# Side-chain substitutions in a minibinder against ANT(9)

The target was the bacterial aminoglycoside nucleotidyltransferase ANT(9): MGPKATEVIEPVPMTDIRKAIKESLPGLIASINGDERNVILTLARMWLTASTGEIRSKDLAAEWAIPQLPDEHATLLNKAREAYLGECVDKWEGMESEVAELVNHMKKSIESSLNIQLPFRIV

The starting design was a 91-residue minibinder: MDDFYKYLLTPNDDDDINDIYLKSALIEIHFEDNPEKPSTKLIKIVIKTIKKYIKRLKKSKRPASKYFRKKLEKLLKKLKKVLKKRKKKKQ

Predicted complex (target, then binder):
Amino acid sequence: MGPKATEVIEPVPMTDIRKAIKESLPGLIASINGDERNVILTLARMWLTASTGEIRSKDLAAEWAIPQLPDEHATLLNKAREAYLGECVDKWEGMESEVAELVNHMKKSIESSLNIQLPFRIV
Amino acid sequence: MDDFYKYLLTPNDDDDINDIYLKSALIEIHFEDNPEKPSTKLIKIVIKTIKKYIKRLKKSKRPASKYFRKKLEKLLKKLKKVLKKRKKKKQ
């Protein structure tokens, strides 16, 4: 005898999580100037979550994303990771074009991950 | 899954405004469709959490902060109405 748990909280569906990422993405990207480190790292978190369904810290999300980027983008994401960890200077002056390219790359990667369907139906 | 509940319902002093946007979006999306489904205990926790995020969003002048604040204020009103209806039914 013994009833099952009666106060089970329903898990958050991945569809809600994906929609939340999609709704948050424009405002995040619009905030890049003057907040580069934080925006870049939050994009890495969103990319990891959209791809894996997991939540990780900003530094671990960056570590997950770096191997998946071209060298130029990976270097810049690693700069954000190191700045977050206090290991390098958090200055982005003169890097506006490179930051914009990284941001656009991660934005597209997130959007692709949000739209993942069964492979034989989406090419 | 419990990780996402902990994430959205656990305000963190280290959250920056970008974290608040995602948490605000997730709370609104998750609870808006079925505001009467959660337990009274859970609704009270969500209300407390929403009030903290609204406070953080009010401090910011970014357009996205206003957008999410308004969405959370609408949800807050809905949840308070649910609690009010439940109080009347207990009579």

The site combined a largely nonpolar surface, including target Val12, Ile17, Ala20, Ile21 and Ile55, with charged residues such as Asp16, Asp35, Arg45 and Lys58. The binder met it mainly through helices 1 and 2, with further contact from helix 4 and the loops.

All structures and outcomes were computed, and none was confirmed by experiment. Each step modified the best design so far, termed the template.

## 1. Asn18→Tyr and Pro38→Leu

Asn18→Tyr with Pro38→Leu gave a better predicted binder, which became the template. In helix 2, Asn18 had lain against target Leu28 and Thr42 and hydrogen-bonded to Asp35. Tyrosine preserved these interactions and also reached Ser31, Asn38 and Val39. Binder loop residue 38 made no stable contact in either form, so the ring's broader packing was the likelier cause, although neither substitution was tested alone.

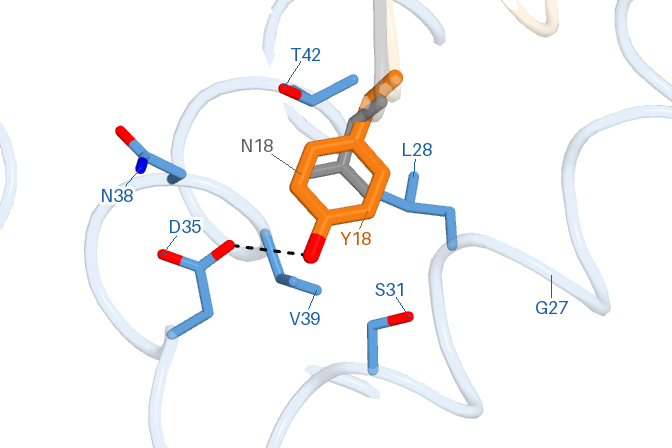
Asn18→Tyr, with the old side chain gray, the new one orange and target residues, including Leu28, Asp35 and Thr42, blue. Each close-up shows one of several predicted models, with close polar atoms joined by dashes; some don't hold up in repeat predictions, and the text doesn't count them.

## 2. Phe4→Leu and His30→Tyr

Combining Phe4→Leu and His30→Tyr produced a far poorer predicted binder. Phe4, in helix 1, had nestled among target Val12, Ile17, Thr49, Gly53 and Ile55, while His30, in helix 2, touched Val12 and hydrogen-bonded to target Asp16. The variant could not be placed reliably, and either change might have been responsible.

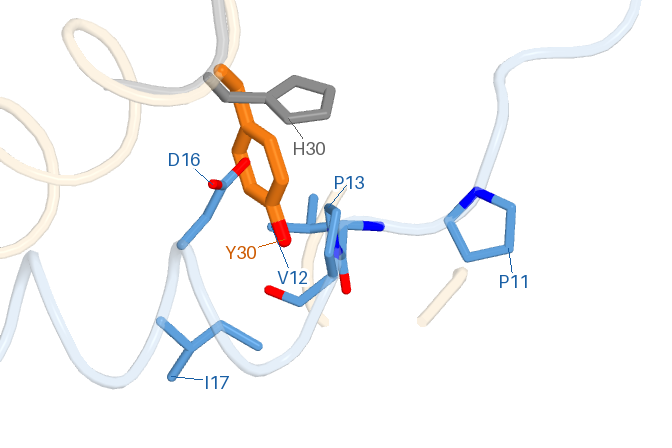
His30→Tyr, overlaid on the template's pose, near target Val12 and Asp16.

## 3. Ala25→Leu

Ala25→Leu alone made the design a much poorer predicted binder. The alanine methyl in helix 2 had rested on target Ala20, and with leucine no dependable pose emerged. The helices probably approached too closely to admit a larger group.

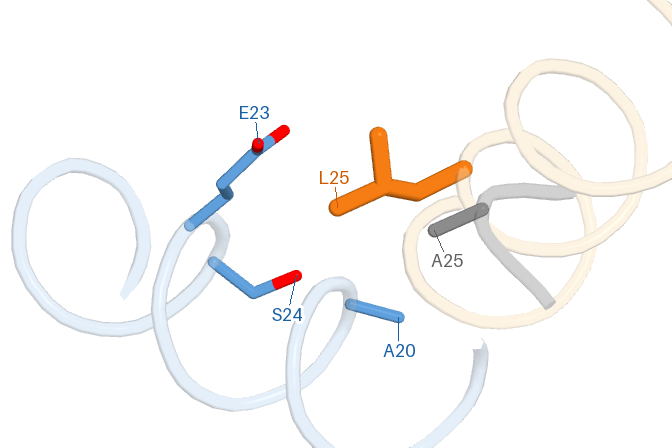
Ala25→Leu beside target Ala20, Glu23 and Ser24.

## 4. Ile29→Thr

The Ile29→Thr variant was a far poorer predicted binder. From helix 2, isoleucine had covered target Asp16, Lys19 and Ala20. Threonine left the pose uncertain, plausibly because it offered less nonpolar surface and brought a hydroxyl into a packed region.

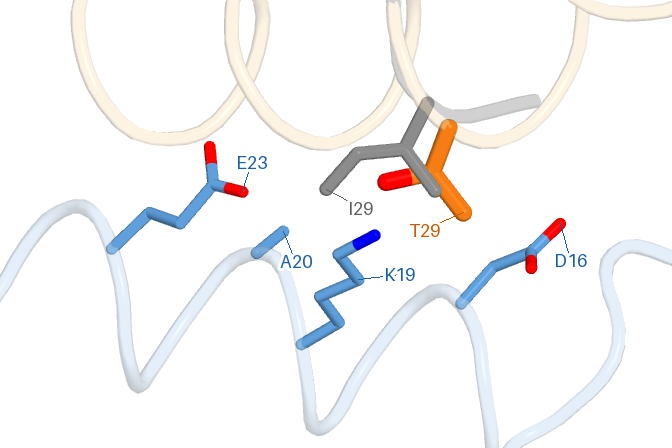
Ile29→Thr, superimposed on the template's pose, facing target Asp16, Lys19 and Ala20.

## 5. Asp16→Gln and His30→Phe

A much poorer predicted binder resulted from Asp16→Gln with His30→Phe. The binder's loop residue Asp16 had formed a salt bridge with target Lys58, and His30 a hydrogen bond with the target's own Asp16. No reliable complex was obtained. Together with step 2, this suggested that larger rings could not replace histidine, though neither step isolated that change.

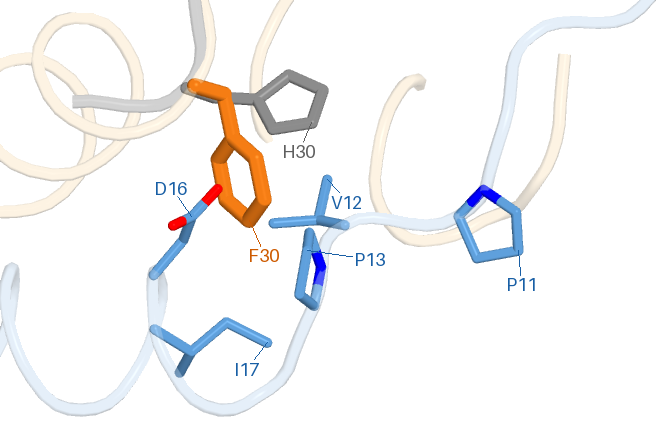
His30→Phe, overlaid on the template's pose, near target Val12 and Asp16.

## 6. Tyr18→Ser and Leu22→Tyr

Tyr18→Ser with Leu22→Tyr yielded a comparable predicted binder, and the template was retained. Serine kept contact only with target Thr42. A turn along helix 2, Tyr22 still touched target Ile21 but exchanged Ala20 for Met46. Gains there and elsewhere may have offset the packing lost at position 18.

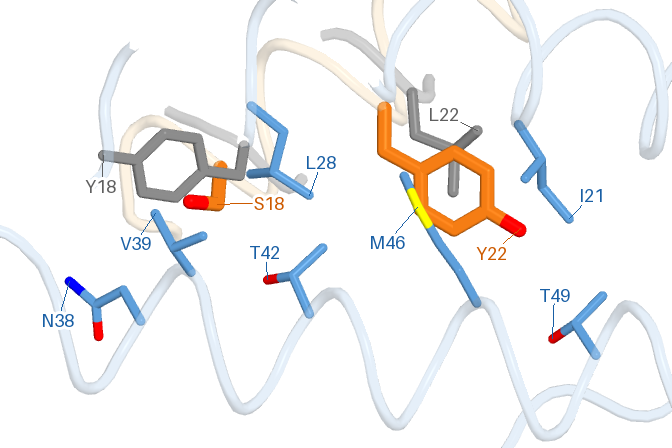
Tyr18→Ser and Leu22→Tyr among target Ile21, Leu28, Thr42 and Met46.

## 7. Phe4→Glu and Tyr5→Val

With Phe4→Glu and Tyr5→Val, the design became a far poorer predicted binder. Both helix 1 positions lost their hold around target Val12, and the binder shifted, drawing its Tyr18 away from target Leu28, Ser31 and Asp35. A carboxylate was probably ill suited to Phe4's nonpolar surroundings, but losing the Tyr5 ring could also have contributed.

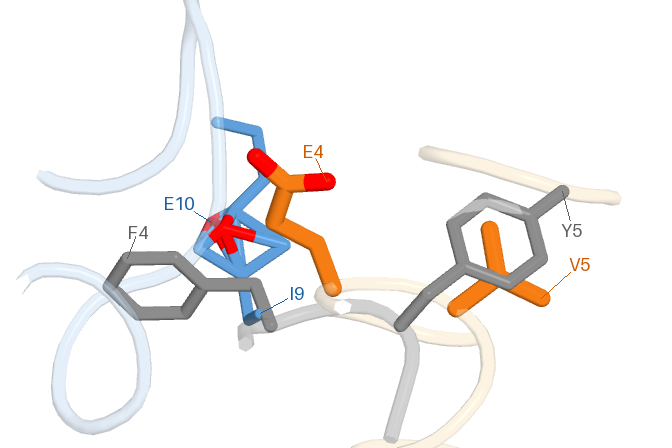
Phe4→Glu and Tyr5→Val near target Ile9 and Glu10, with the template overlaid on the new pose.

## 8. Leu22→Tyr and Ala64→Arg

Pairing Leu22→Tyr with Ala64→Arg gave a much poorer predicted binder. Tyr22 added target Met46 to leucine's contacts. In helix 4, Ala64 had grazed target Gly27, whereas arginine brushed Glu23 and Ser24 in a displaced pose that cost binder Phe4 much of its original packing. Because Tyr22 was tolerated in step 6, albeit beside Ser18, the bulky arginine was the likelier cause.

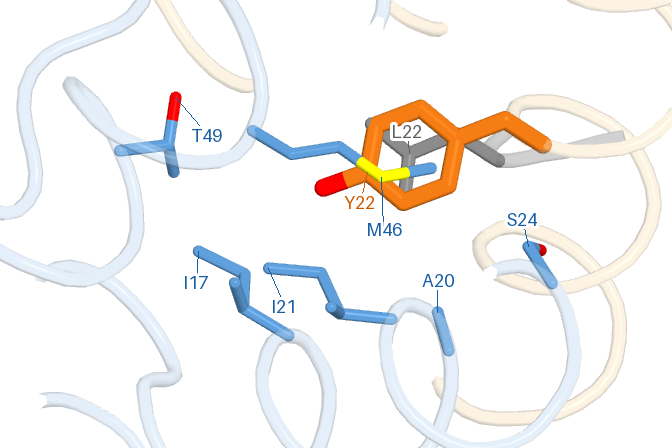
Leu22→Tyr beside target Ala20, Ile21 and Met46.

## 9. Phe68→Val

Phe68→Val led to a far poorer predicted binder. The helix 4 ring had only skimmed target Glu23 and Ser24, and valine made no lasting contact. The pose moved, and binder Lys71 lost its salt bridge to Glu23. Such light contacts hardly explained the effect; the ring may have supported the binder's own fold.

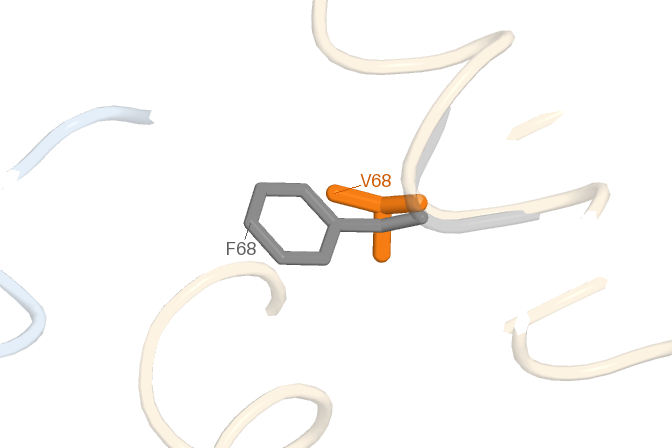
Phe68→Val, with the template overlaid on the new pose and no target residue near enough to draw.

## 10. Phe4→Gly and Tyr67→Phe

The variant carrying Phe4→Gly and Tyr67→Phe was a much poorer predicted binder. Glycine merely grazed target Glu10, Pro11 and Val12, while binder residue 67, in helix 4, moved from faint contact with target Glu23 onto Gly27. The binder shifted and its Tyr18 lost the same partners as in step 7, pointing to removal of the Phe4 ring as a likely shared cause.

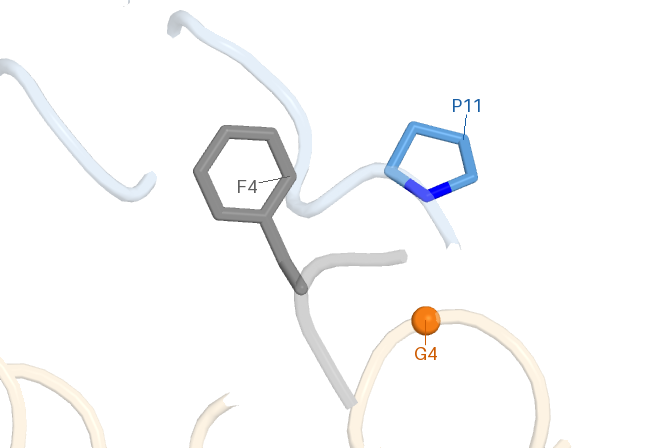
Phe4→Gly near target Pro11, with the template overlaid on the new pose.

## 11. Asp19→Tyr and Ala25→Ile

Asp19→Tyr and Ala25→Ile together produced a far poorer predicted binder. These helix 2 substitutions removed the charge that paired with target Arg45 and placed a branched side chain opposite target Ala20. Either could have accounted for the absence of a well-defined pose.

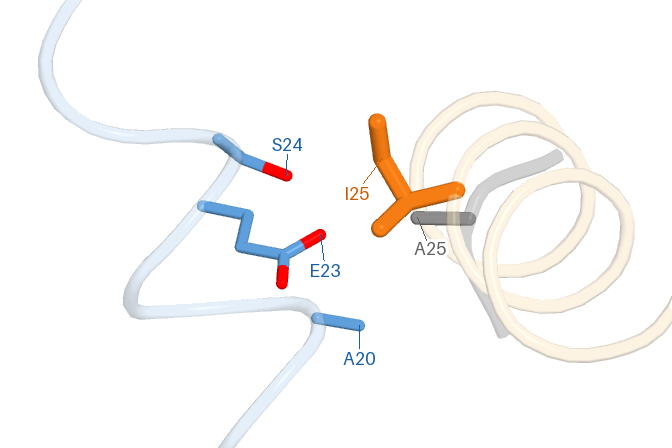
Ala25→Ile beside target Ala20, Glu23 and Ser24.

## 12. Ala25→Trp and Leu42→Phe

Introducing Ala25→Trp with Leu42→Phe gave a much poorer predicted binder, with no trustworthy placement. Binder Leu42, in helix 3, had made no consistent target contact. Crowding against target Ala20 fitted all the larger residues tried at position 25, although Phe42 might also have disturbed the fold.

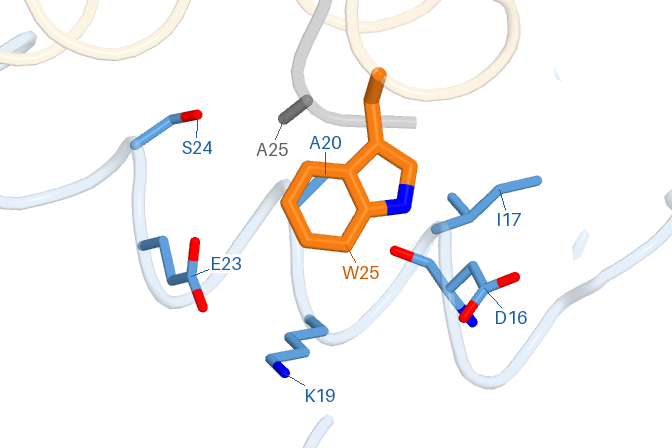
Ala25→Trp near target Lys19, Ala20, Glu23 and Ser24.

## 13. Phe4→Arg and Leu8→Phe

A far poorer predicted binder followed from Phe4→Arg with Leu8→Phe, and its pose was unresolved. Leu8, in helix 1, had only brushed target Val12, whereas Phe4 had packed extensively. Placing a charge in that nonpolar patch was the more plausible explanation.

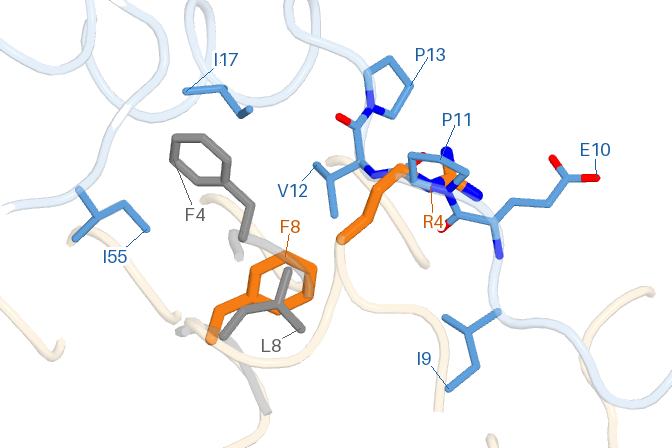
Phe4→Arg and Leu8→Phe, overlaid on the template's pose, near target Val12, Ile17 and Ile55.

## 14. Tyr18→Pro and Leu22→Phe

Tyr18→Pro with Leu22→Phe made a better predicted binder, and both were carried forward. Proline gave up the hydrogen bond to target Asp35 but still lay against Leu28, Asn38, Val39 and Thr42. Phe22 kept target Ala20 and Ile21 and added Met46. Proline may have steadied the start of helix 2 while phenylalanine filled nonpolar space, but their contributions were not separated.

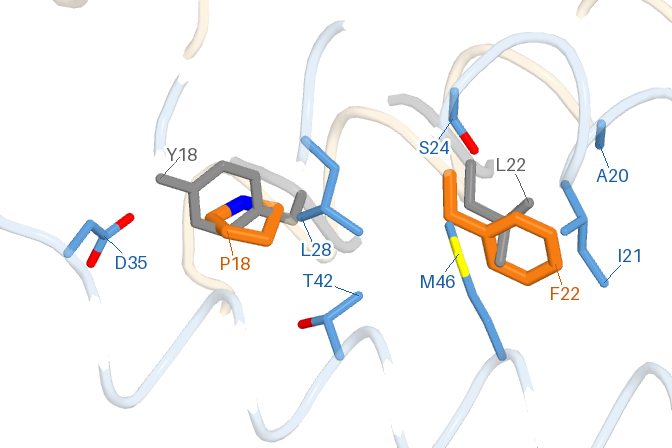
Tyr18→Pro and Leu22→Phe among target Ile21, Leu28, Thr42 and Met46.

## 15. Asp16→Ser

The Asp16→Ser variant was a better predicted binder and became the template. This loop position stayed against target Asn38 but lost its salt bridge to Lys58. Meanwhile, binder Asp14 gained a backbone hydrogen bond to Lys58, and binder Asp19 a hydrogen bond to target Thr42. A small, neutral residue perhaps let this acidic loop settle more favorably.

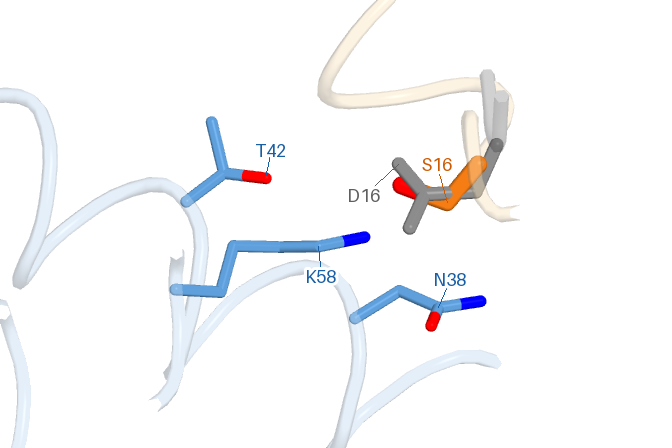
Asp16→Ser beside target Asn38, Thr42 and Lys58.

## 16. Asp33→Lys

Asp33→Lys left predicted binding about the same and was not adopted. The loop aspartate had lacked a stable partner, whereas lysine formed a salt bridge with target Asp16. Competition from water may have limited the value of this pair.

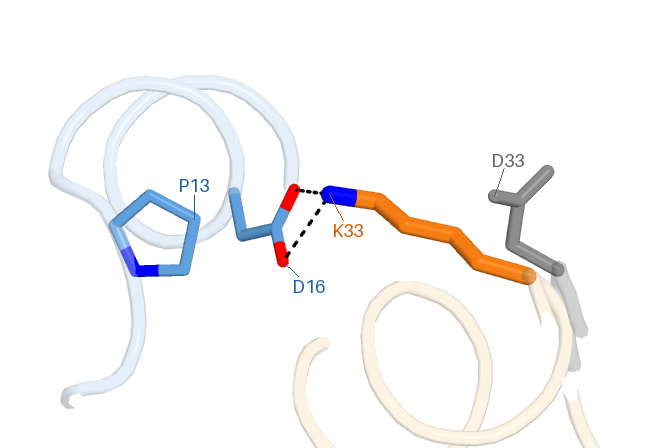
Asp33→Lys near target Pro13 and Asp16.

## 17. Lys90→Ala

Lys90→Ala gave an essentially equivalent predicted binder, so the template stood. Neither residue engaged the target from this position at the end of helix 4.

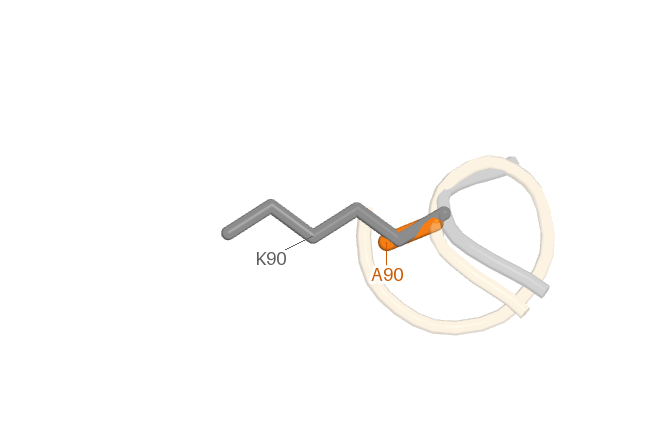
Lys90→Ala, with no target residue close enough to show.

## 18. Asp19→His and Lys41→Trp

With Asp19→His and Lys41→Trp, the design was a much poorer predicted binder. Asp19 had formed salt bridges with target Arg45 and Lys58; histidine hydrogen-bonded to Arg45 but replaced neither charge pair. In helix 3, Lys41 had paired with target Glu7, whereas tryptophan scarcely reached Ile9. Either electrostatic loss could have mattered.

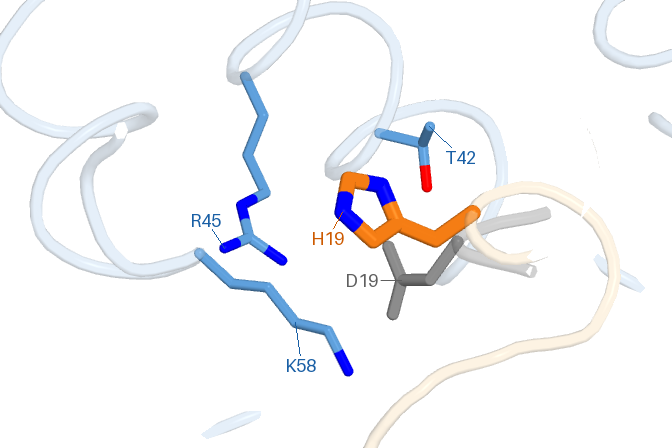
Asp19→His facing target Thr42, Arg45 and Lys58.

## 19. Asp19→Thr

On its own, Asp19→Thr yielded a far poorer predicted binder. Threonine made only glancing contact with target Thr42, Arg45 and Lys58, losing aspartate's hydrogen bond and salt bridges. A need for negative charge here was consistent with the tyrosine and histidine variants as well.

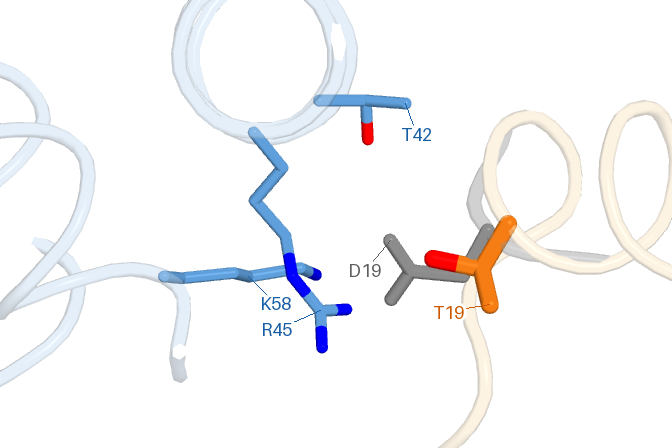
Asp19→Thr facing target Thr42, Arg45 and Lys58.

## The resulting design and the target's preferences

The best design came from step 15 and carried Asp16→Ser, Asn18→Pro, Leu22→Phe and Pro38→Leu. It was a far better predicted binder than the start, with a confidently modelled interface.

Its sequence was: MDDFYKYLLTPNDDDSIPDIYFKSALIEIHFEDNPEKLSTKLIKIVIKTIKKYIKRLKKSKRPASKYFRKKLEKLLKKLKKVLKKRKKKKQ

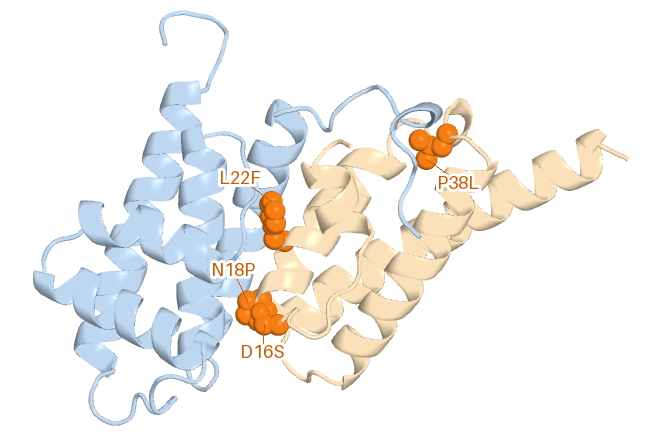
The final complex, with the target pale blue, the binder pale orange and side chains differing from the start as orange spheres.

The predictions favored a closely fitted nonpolar face on the binder: Phe4 among target Val12, Ile17 and Ile55, a small Ala25 opposite target Ala20, and a hydrophobic Ile29 beside it. They also favored Pro18 combined with Phe22, serine at loop position 16, and the Phe68 ring in helix 4. The clearest polar preference was for binder Asp19 between target Arg45 and Lys58. Binder His30 appeared to suit target Asp16, although its evidence, like that for Phe4, came only from paired substitutions.

The predictions disfavored bulk at binder position 25 and probably 64, a smaller polar residue at 29, removal of the ring at 4 or 68, and loss of charge at 19. An extra salt bridge from position 33 brought no evident predicted benefit.